Interviewer: The target is a GDYXXLXY domain-containing protein from Erythrobacteraceae: MRRPFALAAALALPLAGLGLSWAAAEYTSRQGTVWHVPITGYDPRDILRGHYVIYTYDWPGLETAARDRQFGDTLCLEGNAPHLTRAFPPQGRPCAAFVTARGGWNDPEGGLASGRLYVAQERATELERRLADPALQGMVRIRVREDGHLTPLDITFRERDGEAAQTTRNER

The starting antibody Fv, numbered sequentially along each chain, is: VH: EVQLVESGGGLVKPGGSLKLSCAASGFFFLLYAMSWVRQSPEKRLEWVATINAVIGNTYYPDSVKGRFTISRDNAKNTLYLQMSSLRSDDTAIYYCTRIKNGYHVQDYWGQGTILTVSS VL: DIVVTQSPKFMSTSAGDRVSITCKARQDELSWRNWYQQKPGQSPKLLIYRASTRNTGVPDRFTGSGSGTDFTLTISSVQSEDVADYFCQQGSFSTYTFGAGTKLELK

This is the structural model for those sequences.
Amino acid sequence: MRRPFALAAALALPLAGLGLSWAAAEYTSRQGTVWHVPITGYDPRDILRGHYVIYTYDWPGLETAARDRQFGDTLCLEGNAPHLTRAFPPQGRPCAAFVTARGGWNDPEGGLASGRLYVAQERATELERRLADPALQGMVRIRVREDGHLTPLDITFRERDGEAAQTTRNER
Amino acid sequence: EVQLVESGGGLVKPGGSLKLSCAASGFFFLLYAMSWVRQSPEKRLEWVATINAVIGNTYYPDSVKGRFTISRDNAKNTLYLQMSSLRSDDTAIYYCTRIKNGYHVQDYWGQGTILTVSS
Amino acid sequence: DIVVTQSPKFMSTSAGDRVSITCKARQDELSWRNWYQQKPGQSPKLLIYRASTRNTGVPDRFTGSGSGTDFTLTISSVQSEDVADYFCQQGSFSTYTFGAGTKLELK
Repeated sequence: MRRPFALAAALALPLAGLGLSWAAAEYTSRQGTVWHVPITGYDPRDILRGHYVIYTYDWPGLETAARDRQFGDTLCLEGNAPHLTRAFPPQGRPCAAFVTARGGWNDPEGGLASGRLYVAQERATELERRLADPALQGMVRIRVREDGHLTPLDITFRERDGEAAQTTRNER
Repeated sequence: EVQLVESGGGLVKPGGSLKLSCAASGFFFLLYAMSWVRQSPEKRLEWVATINAVIGNTYYPDSVKGRFTISRDNAKNTLYLQMSSLRSDDTAIYYCTRIKNGYHVQDYWGQGTILTVSS
Repeated sequence: DIVVTQSPKFMSTSAGDRVSITCKARQDELSWRNWYQQKPGQSPKLLIYRASTRNTGVPDRFTGSGSGTDFTLTISSVQSEDVADYFCQQGSFSTYTFGAGTKLELK
């Protein structure tokens, strides 16, 4: 080796760049507003096998607000965070809270159609049971940055309105 | 208004193949799981295929697994059912259906397309 | 083999009567209990989902109920427009099983 410092620098610069990129991404992902979004399209048994959930976002009110696909990649969010009342396409003016699709609506990382979460092993059985319970609505907690970037955080639940899920409630 | 319009039914000999189509409108097709349900001449309803939204995982009962393939084209808002190795007991009305998000139920049904399998 | 058992298969009743249709589902599945109405010459329409929730536009005389593996559709006062076939369904994460159906007629 005629230039050991040149070899070390050639390795250290890319590693430092990767480290700084990771740190910047971690910092920005922790900034923003948290919202709770209903989810569907999952199989709770995937949690027991692979400790993950692949899900579809069920944006409240979107079907009513957007009858055709003539809107961009942005949804306005309305409600009192973290409680989402409805989501709708912009109506020709900026919205105070919004999410924006990255790479298209069905992009698995930055899309608004679906998401993925890994589940801690010790939580797997409880989450499978609760996601399967007809009395409960599965929710994803999302963090939304000022630029509209969506990051899924965790799974939570709310009770569904007014219905009798009598068989499932008896197991509490 | 949600609309589902099936096409492609017809008369086919046993062992033959046929592809059904379903044109969807009035909703965000890519966000909904879709299914095919058939109704026999005896009026029995049987679920025959599901395709989930976005990722597009597919599910089939044993009666059609390996012979039927559900697929979707989200750019064209179209659902498909490719059927092969058809039998006389596949004779039915085939309905395109939308699955209500979060509820595991078909909330909208097309008018159906008729498949007859006979020699 | 029948996975969801529906009874009765046939029912003849008078307008204004109260009628009930019962289904038994498999005990071992996580499931959602649904009811469909199919009028003559039409496609099925969703009546009730998640055991007891009426779909949009369904009259109050249609009531869903259930306990354990049994679930019931009740029509509190049958009208002439209720002449139809009725199907129960057990829904379970991308898979579905229908009952054999009940034909409701008026005398």

Designer: All structures and binding effects here are computed predictions, with no experimental measurements behind them.

Interviewer: The first step is VH Asn101 to Lys, in CDR-H3, where the asparagine rests against target Thr40. Would that be an upgrade for binding?

Designer: Yes, a predicted upgrade, and it enters the parent sequence. Lys101 forms a salt bridge with target Asp58. The pose shifts, costing VH Arg98 its salt bridge to target Glu63 and VH Tyr103 its hold on target Arg160, but the new charge pairing probably outweighs that.

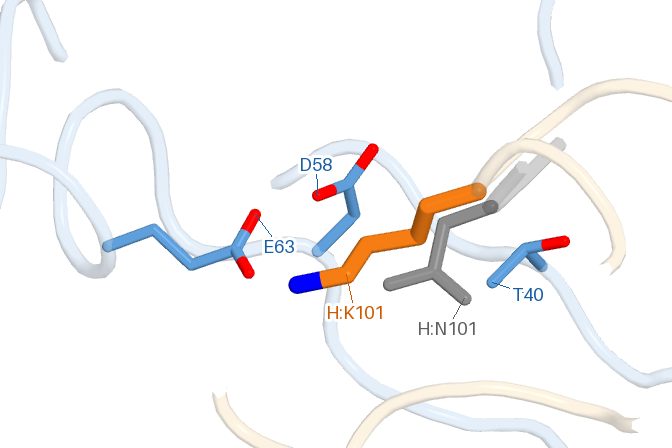
VH Asn101 to Lys near target Thr40, Asp58 and Glu63, with the old side chain gray, the new orange and target residues blue. These views use one predicted model apiece and draw its polar contacts as dashes; the text follows the consensus of the predictions, so the two can differ.

Interviewer: VH Tyr32, in CDR-H1, hydrogen-bonds to target Glu63, while framework VL Tyr49 makes no lasting contact. How do VH Tyr32 to Lys and VL Tyr49 to Leu change binding?

Designer: They sharply erode predicted binding, and no reliable pose emerges. Lysine might seem to suit a glutamate, but it may be a poor substitute for the ring lying against it.

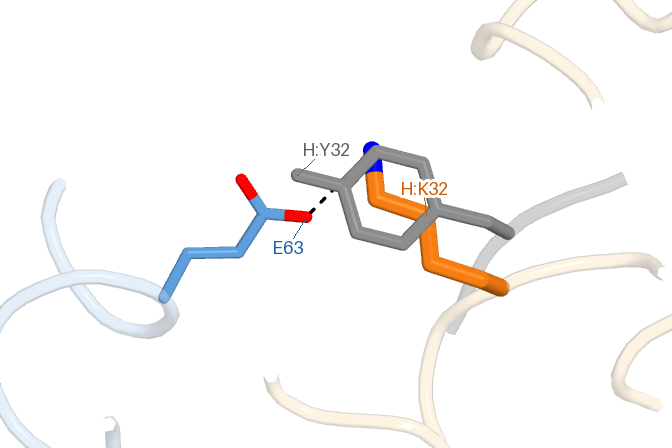
VH Tyr32 to Lys, with target Glu63.

Interviewer: VH Phe28 lies against target Glu63, Ala66, Arg69 and Phe71, and the backbone of VH Gly102 hydrogen-bonds to target Arg160. Are Phe28 to Arg and Gly102 to Tyr together neutral?

Designer: No, they're predicted to be highly detrimental, leaving the complex without a trustworthy pose. Losing the aromatic packing could be responsible, as could crowding where glycine sat.

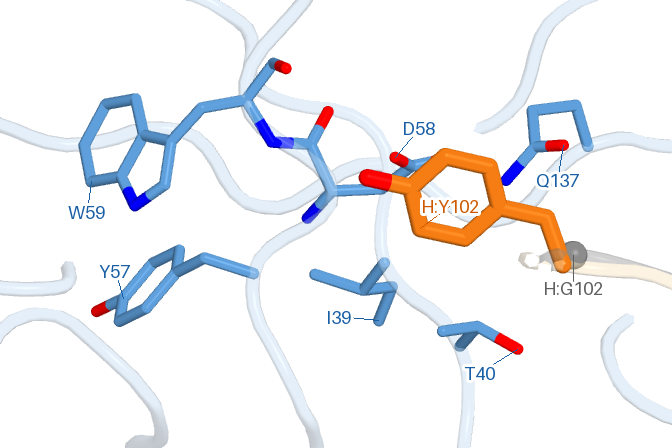
VH Gly102 to Tyr, laid onto the earlier pose, near target Thr40, Tyr57, Asp58 and Trp59.

Interviewer: Back to VH Tyr32, with its bond to target Glu63, and the noncontacting VL Tyr49. Predict the outcome of Tyr32 to Phe with Tyr49 to Leu.

Designer: Complex formation is predicted to be disfavoured. Phe32 still leans on Glu63 but cannot hydrogen-bond. Both variants at position 32 share Leu49, so the milder loss here suggests the ring helps. The remaining deficit could reflect the missing hydroxyl or Leu49.

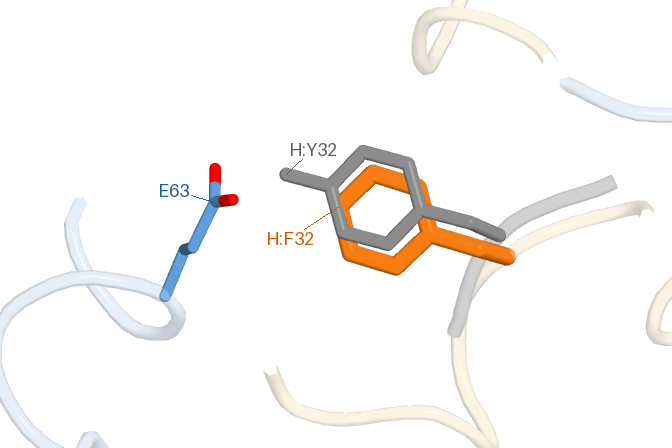
VH Tyr32 to Phe, with target Glu63.

Interviewer: VL Ser31 grazes target Pro134. VL Arg50, in CDR-L2, hydrogen-bonds to that proline's backbone and lies against target Arg160. Would Ser31 to Lys with Arg50 to Glu be an upgrade?

Designer: No, a large predicted downgrade. Lys31 settles against Pro134, but Glu50 hardly reaches either target residue. Arginine's reach and hydrogen bond may matter more than avoiding like charges.

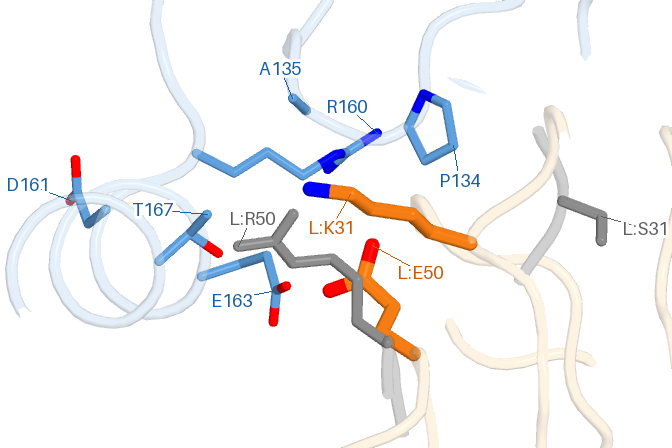
VL Arg50 to Glu and Ser31 to Lys, near target Pro134, Ala135, Arg160 and Asp161.

Interviewer: How does binding change with VH Phe28 to Glu, at the ring beside target Glu63 and Phe71, plus the noncontacting VL Tyr49 to Glu?

Designer: Predicted binding erodes badly, with no dependable pose. Both charged replacements for Phe28 fare poorly, suggesting a need for nonpolar packing, though each comes with another edit.

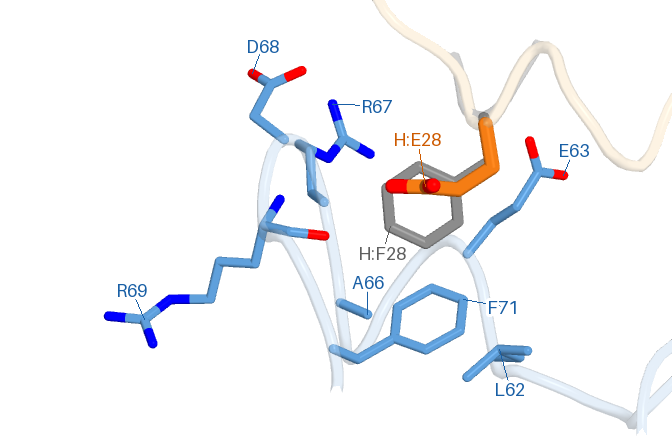
VH Phe28 to Glu, laid onto the earlier pose, near target Leu62, Glu63, Ala66, Arg69 and Phe71.

Interviewer: VH Leu30 brushes target Trp105 and Asn106, and VL Leu30 rests on target Pro134. Is VH Leu30 to Ala with VL Leu30 to His neutral?

Designer: No, it's detrimental in the prediction. Ala30 loses contact, while His30 hydrogen-bonds to target Glu128 and meets Ala132. The pose moves and VL Arg50 loses its bond to target Pro134, which may cancel that gain.

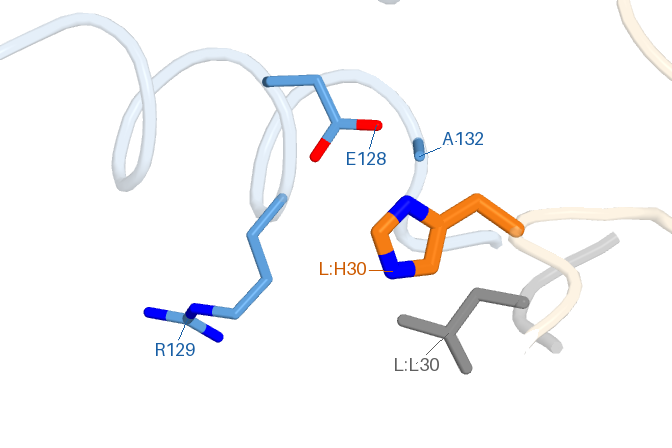
VL Leu30 to His, with the old binder laid onto the new pose, near target Glu128, Arg129 and Ala132.

Interviewer: Neither VL Asn55, in CDR-L2, nor VL Ser92, in CDR-L3, steadily touches the target. What do you predict for Asn55 to His with Ser92 to Tyr?

Designer: Complex formation is predicted to be strongly favoured, and both edits join the parent sequence. The pose shifts and Tyr92 lies against target Arg45, plausibly because a ring spans a gap that serine cannot. His55 makes no steady contact but could contribute indirectly.

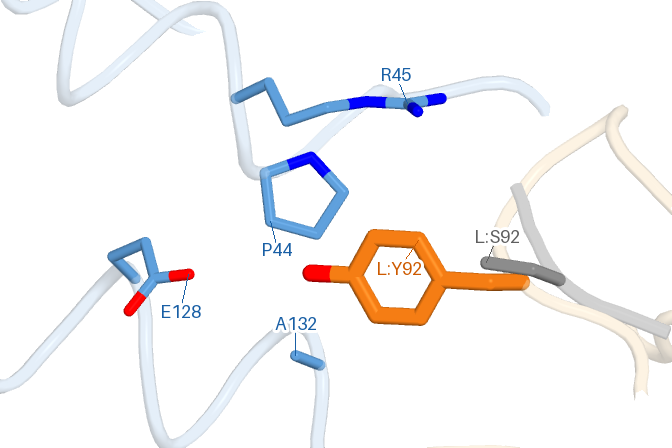
VL Ser92 to Tyr, with target Pro44, Arg45, Glu128 and Ala132.

Interviewer: VL Trp32, in CDR-L1, covers target Pro134 and Arg160, and VL Tyr92 meets target Arg45. Suppose we swap Trp32 to Leu and Tyr92 to Phe. An upgrade?

Designer: No, a steep predicted downgrade. Phe92 keeps the Arg45 contact, but Leu32 only skims Pro134, and the pose changes. Losing tryptophan's broad face is the likelier cause, though the missing hydroxyl may count too.

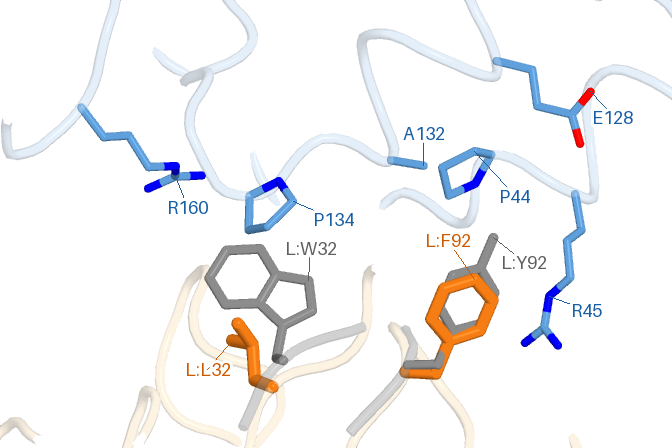
VL Tyr92 to Phe and Trp32 to Leu, near target Arg45, Ala132, Pro134 and Arg160.

Interviewer: VL Glu29 and VL His55 both lack steady target contacts. How do Glu29 to Ile and His55 to Asn change binding?

Designer: They greatly weaken predicted binding. Neither new residue engages the target, so direct contacts don't explain it. The pose shifts and VL Phe93 loses a backbone hydrogen bond to target Arg45, hinting at an effect on loop positioning.

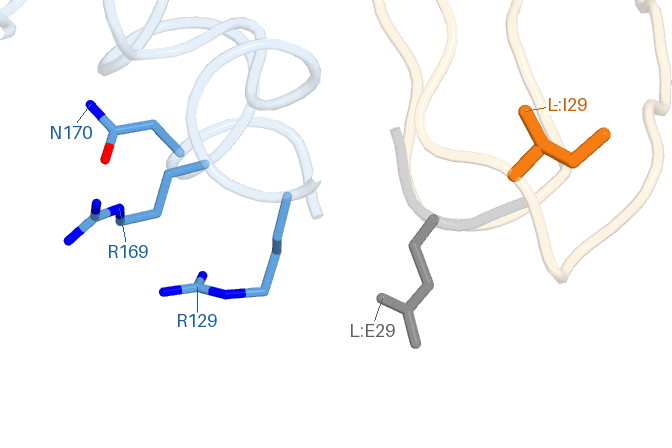
VL Glu29 to Ile, with target Arg129, Arg169 and Asn170.

Interviewer: VH Ala53, in CDR-H2, and VL Ser94, in CDR-L3, also make no lasting contact. Is Ala53 to Gly with Ser94 to Tyr neutral?

Designer: No, it's predicted to be beneficial, and the parent sequence takes both. Tyr94 lies along target Gly41, Tyr42 and Asp43, hydrogen-bonding to the backbone of the first two. Gly53 makes no contact itself, but neighbouring VH Asn52 and Ile55 now engage target Gly41, so either edit could help.

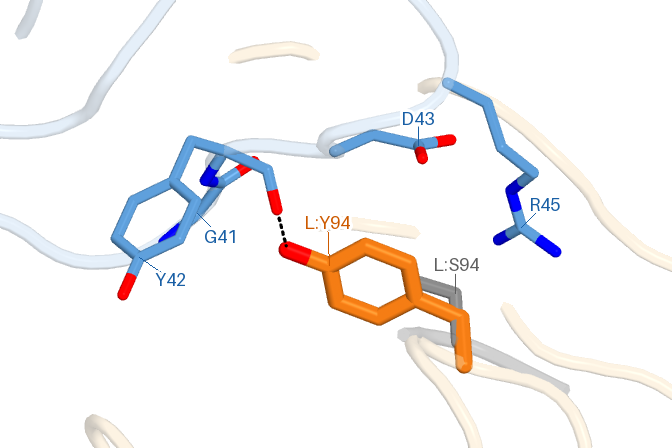
VL Ser94 to Tyr, with target Gly41, Tyr42, Asp43 and Arg45.

Interviewer: With VL Tyr94 on that target loop and VL Glu29 still out of contact, predict the outcome of Tyr94 to Thr and Glu29 to Met.

Designer: Complex formation is predicted to be disfavoured. Met29 finds no partner, and the pose shifts. Thr94 hydrogen-bonds to target Asp43 but seems too short to reach the backbone of Gly41 and Tyr42.

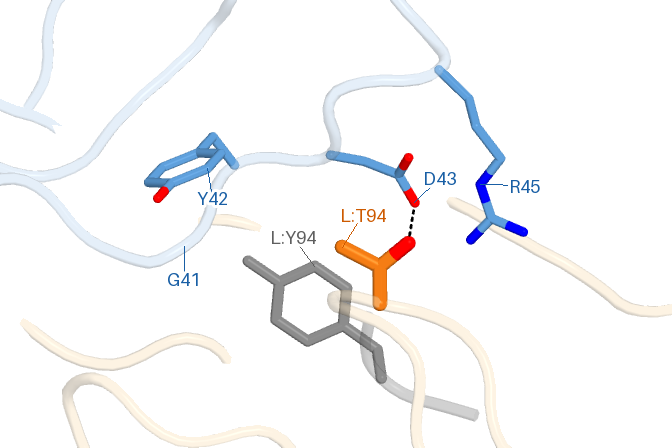
VL Tyr94 to Thr, with target Gly41, Tyr42, Asp43 and Arg45.

Interviewer: VH Phe27 grazes target Glu63, and VL Leu30 now sits against target Ala132 and Asp133. Would Phe27 to Trp with Leu30 to Tyr be an upgrade?

Designer: No, more of a wash in the prediction, so the parent sequence stays. Trp27 just brushes target Arg69 and Tyr30 has no steady contact, suggesting both positions are peripheral.

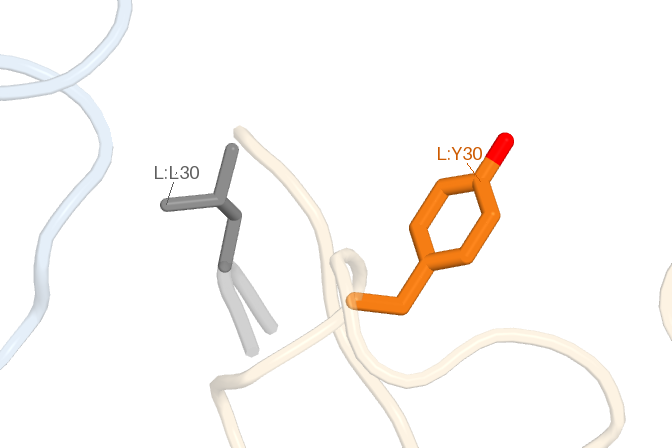
VL Leu30 to Tyr, with the old binder laid onto the new pose and no target residue close enough to draw.

Interviewer: VH Tyr59 hydrogen-bonds to target Asp43, and VL Tyr94 grips the loop from Gly41 to Asp43. How do Tyr59 to Asn and Tyr94 to Arg change binding?

Designer: They erode predicted binding. Asn59 loses contact, and Arg94 forms a salt bridge with Asp43 but sits near the like-charged target Arg45. As with threonine, the backbone bonds disappear, so engaging Asp43 alone seems insufficient, though Asn59 may share the blame.

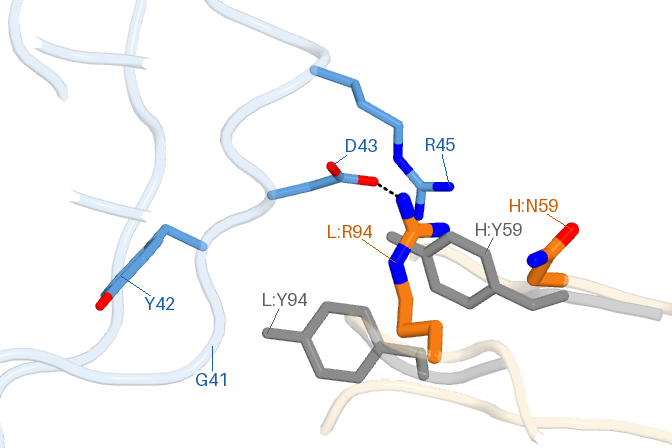
VL Tyr94 to Arg and VH Tyr59 to Asn, with target Gly41, Tyr42, Asp43 and Arg45.

Interviewer: Again VH Phe27 skims target Glu63, and VL Leu30 touches target Ala132 and Asp133. Is Phe27 to Tyr with Leu30 to Arg neutral?

Designer: Yes, about neutral as modelled, and neither is kept. Tyr27 still only skims Glu63. Arg30 touches Ala132 and forms a salt bridge with target Glu128, which may be too exposed to water to add much.

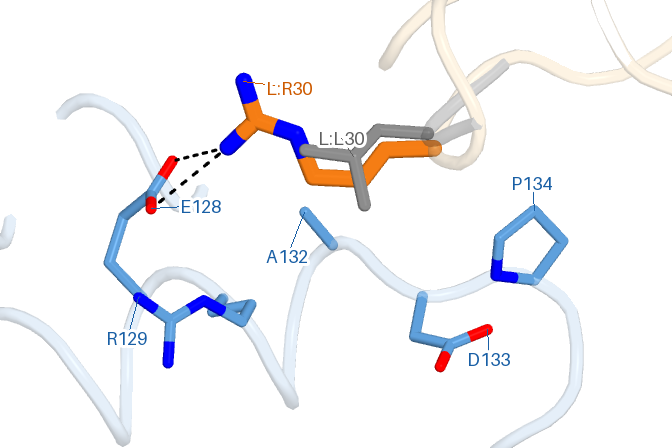
VL Leu30 to Arg, near target Glu128, Ala132 and Asp133.

Interviewer: Which design comes out best overall?

Designer: The one combining VH Ala53 to Gly and Asn101 to Lys with VL Asn55 to His, Ser92 to Tyr and Ser94 to Tyr. It is predicted to bind far better than the start, with a confidently modelled interface: VH: EVQLVESGGGLVKPGGSLKLSCAASGFFFLLYAMSWVRQSPEKRLEWVATINGVIGNTYYPDSVKGRFTISRDNAKNTLYLQMSSLRSDDTAIYYCTRIKKGYHVQDYWGQGTILTVSS VL: DIVVTQSPKFMSTSAGDRVSITCKARQDELSWRNWYQQKPGQSPKLLIYRASTRHTGVPDRFTGSGSGTDFTLTISSVQSEDVADYFCQQGYFYTYTFGAGTKLELK

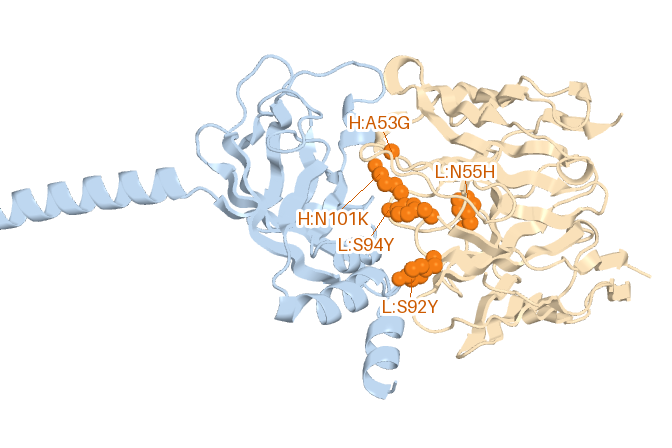
The final complex, with the target pale blue, the binder pale orange and side chains that differ from the start as orange spheres.

Interviewer: What does this target want from a binder?

Designer: The predictions favour aromatic CDR-L3 residues along the target loop from Gly41 to Arg45: VL Tyr92, Phe93 and Tyr94, the last bonding to the backbone. VH Tyr59 and Ile55 flank that loop. Target Asp58 and Glu63 suit the positive VH Lys101, with VH Phe28 and Tyr32 supplying rings and hydrogen bonds at Glu63. Target Pro134 and Arg160 suit broad or long side chains, VL Trp32 and Arg50, with the small VH Gly102 alongside.

The predictions argue against shrinking those rings or trading them for charges, even where a salt bridge looks available. VH position 27 and VL position 30 appear more tolerant, while VL Glu29 and His55 seem safer kept despite making no steady contact. Most edits come in pairs, so these individual preferences remain inferences.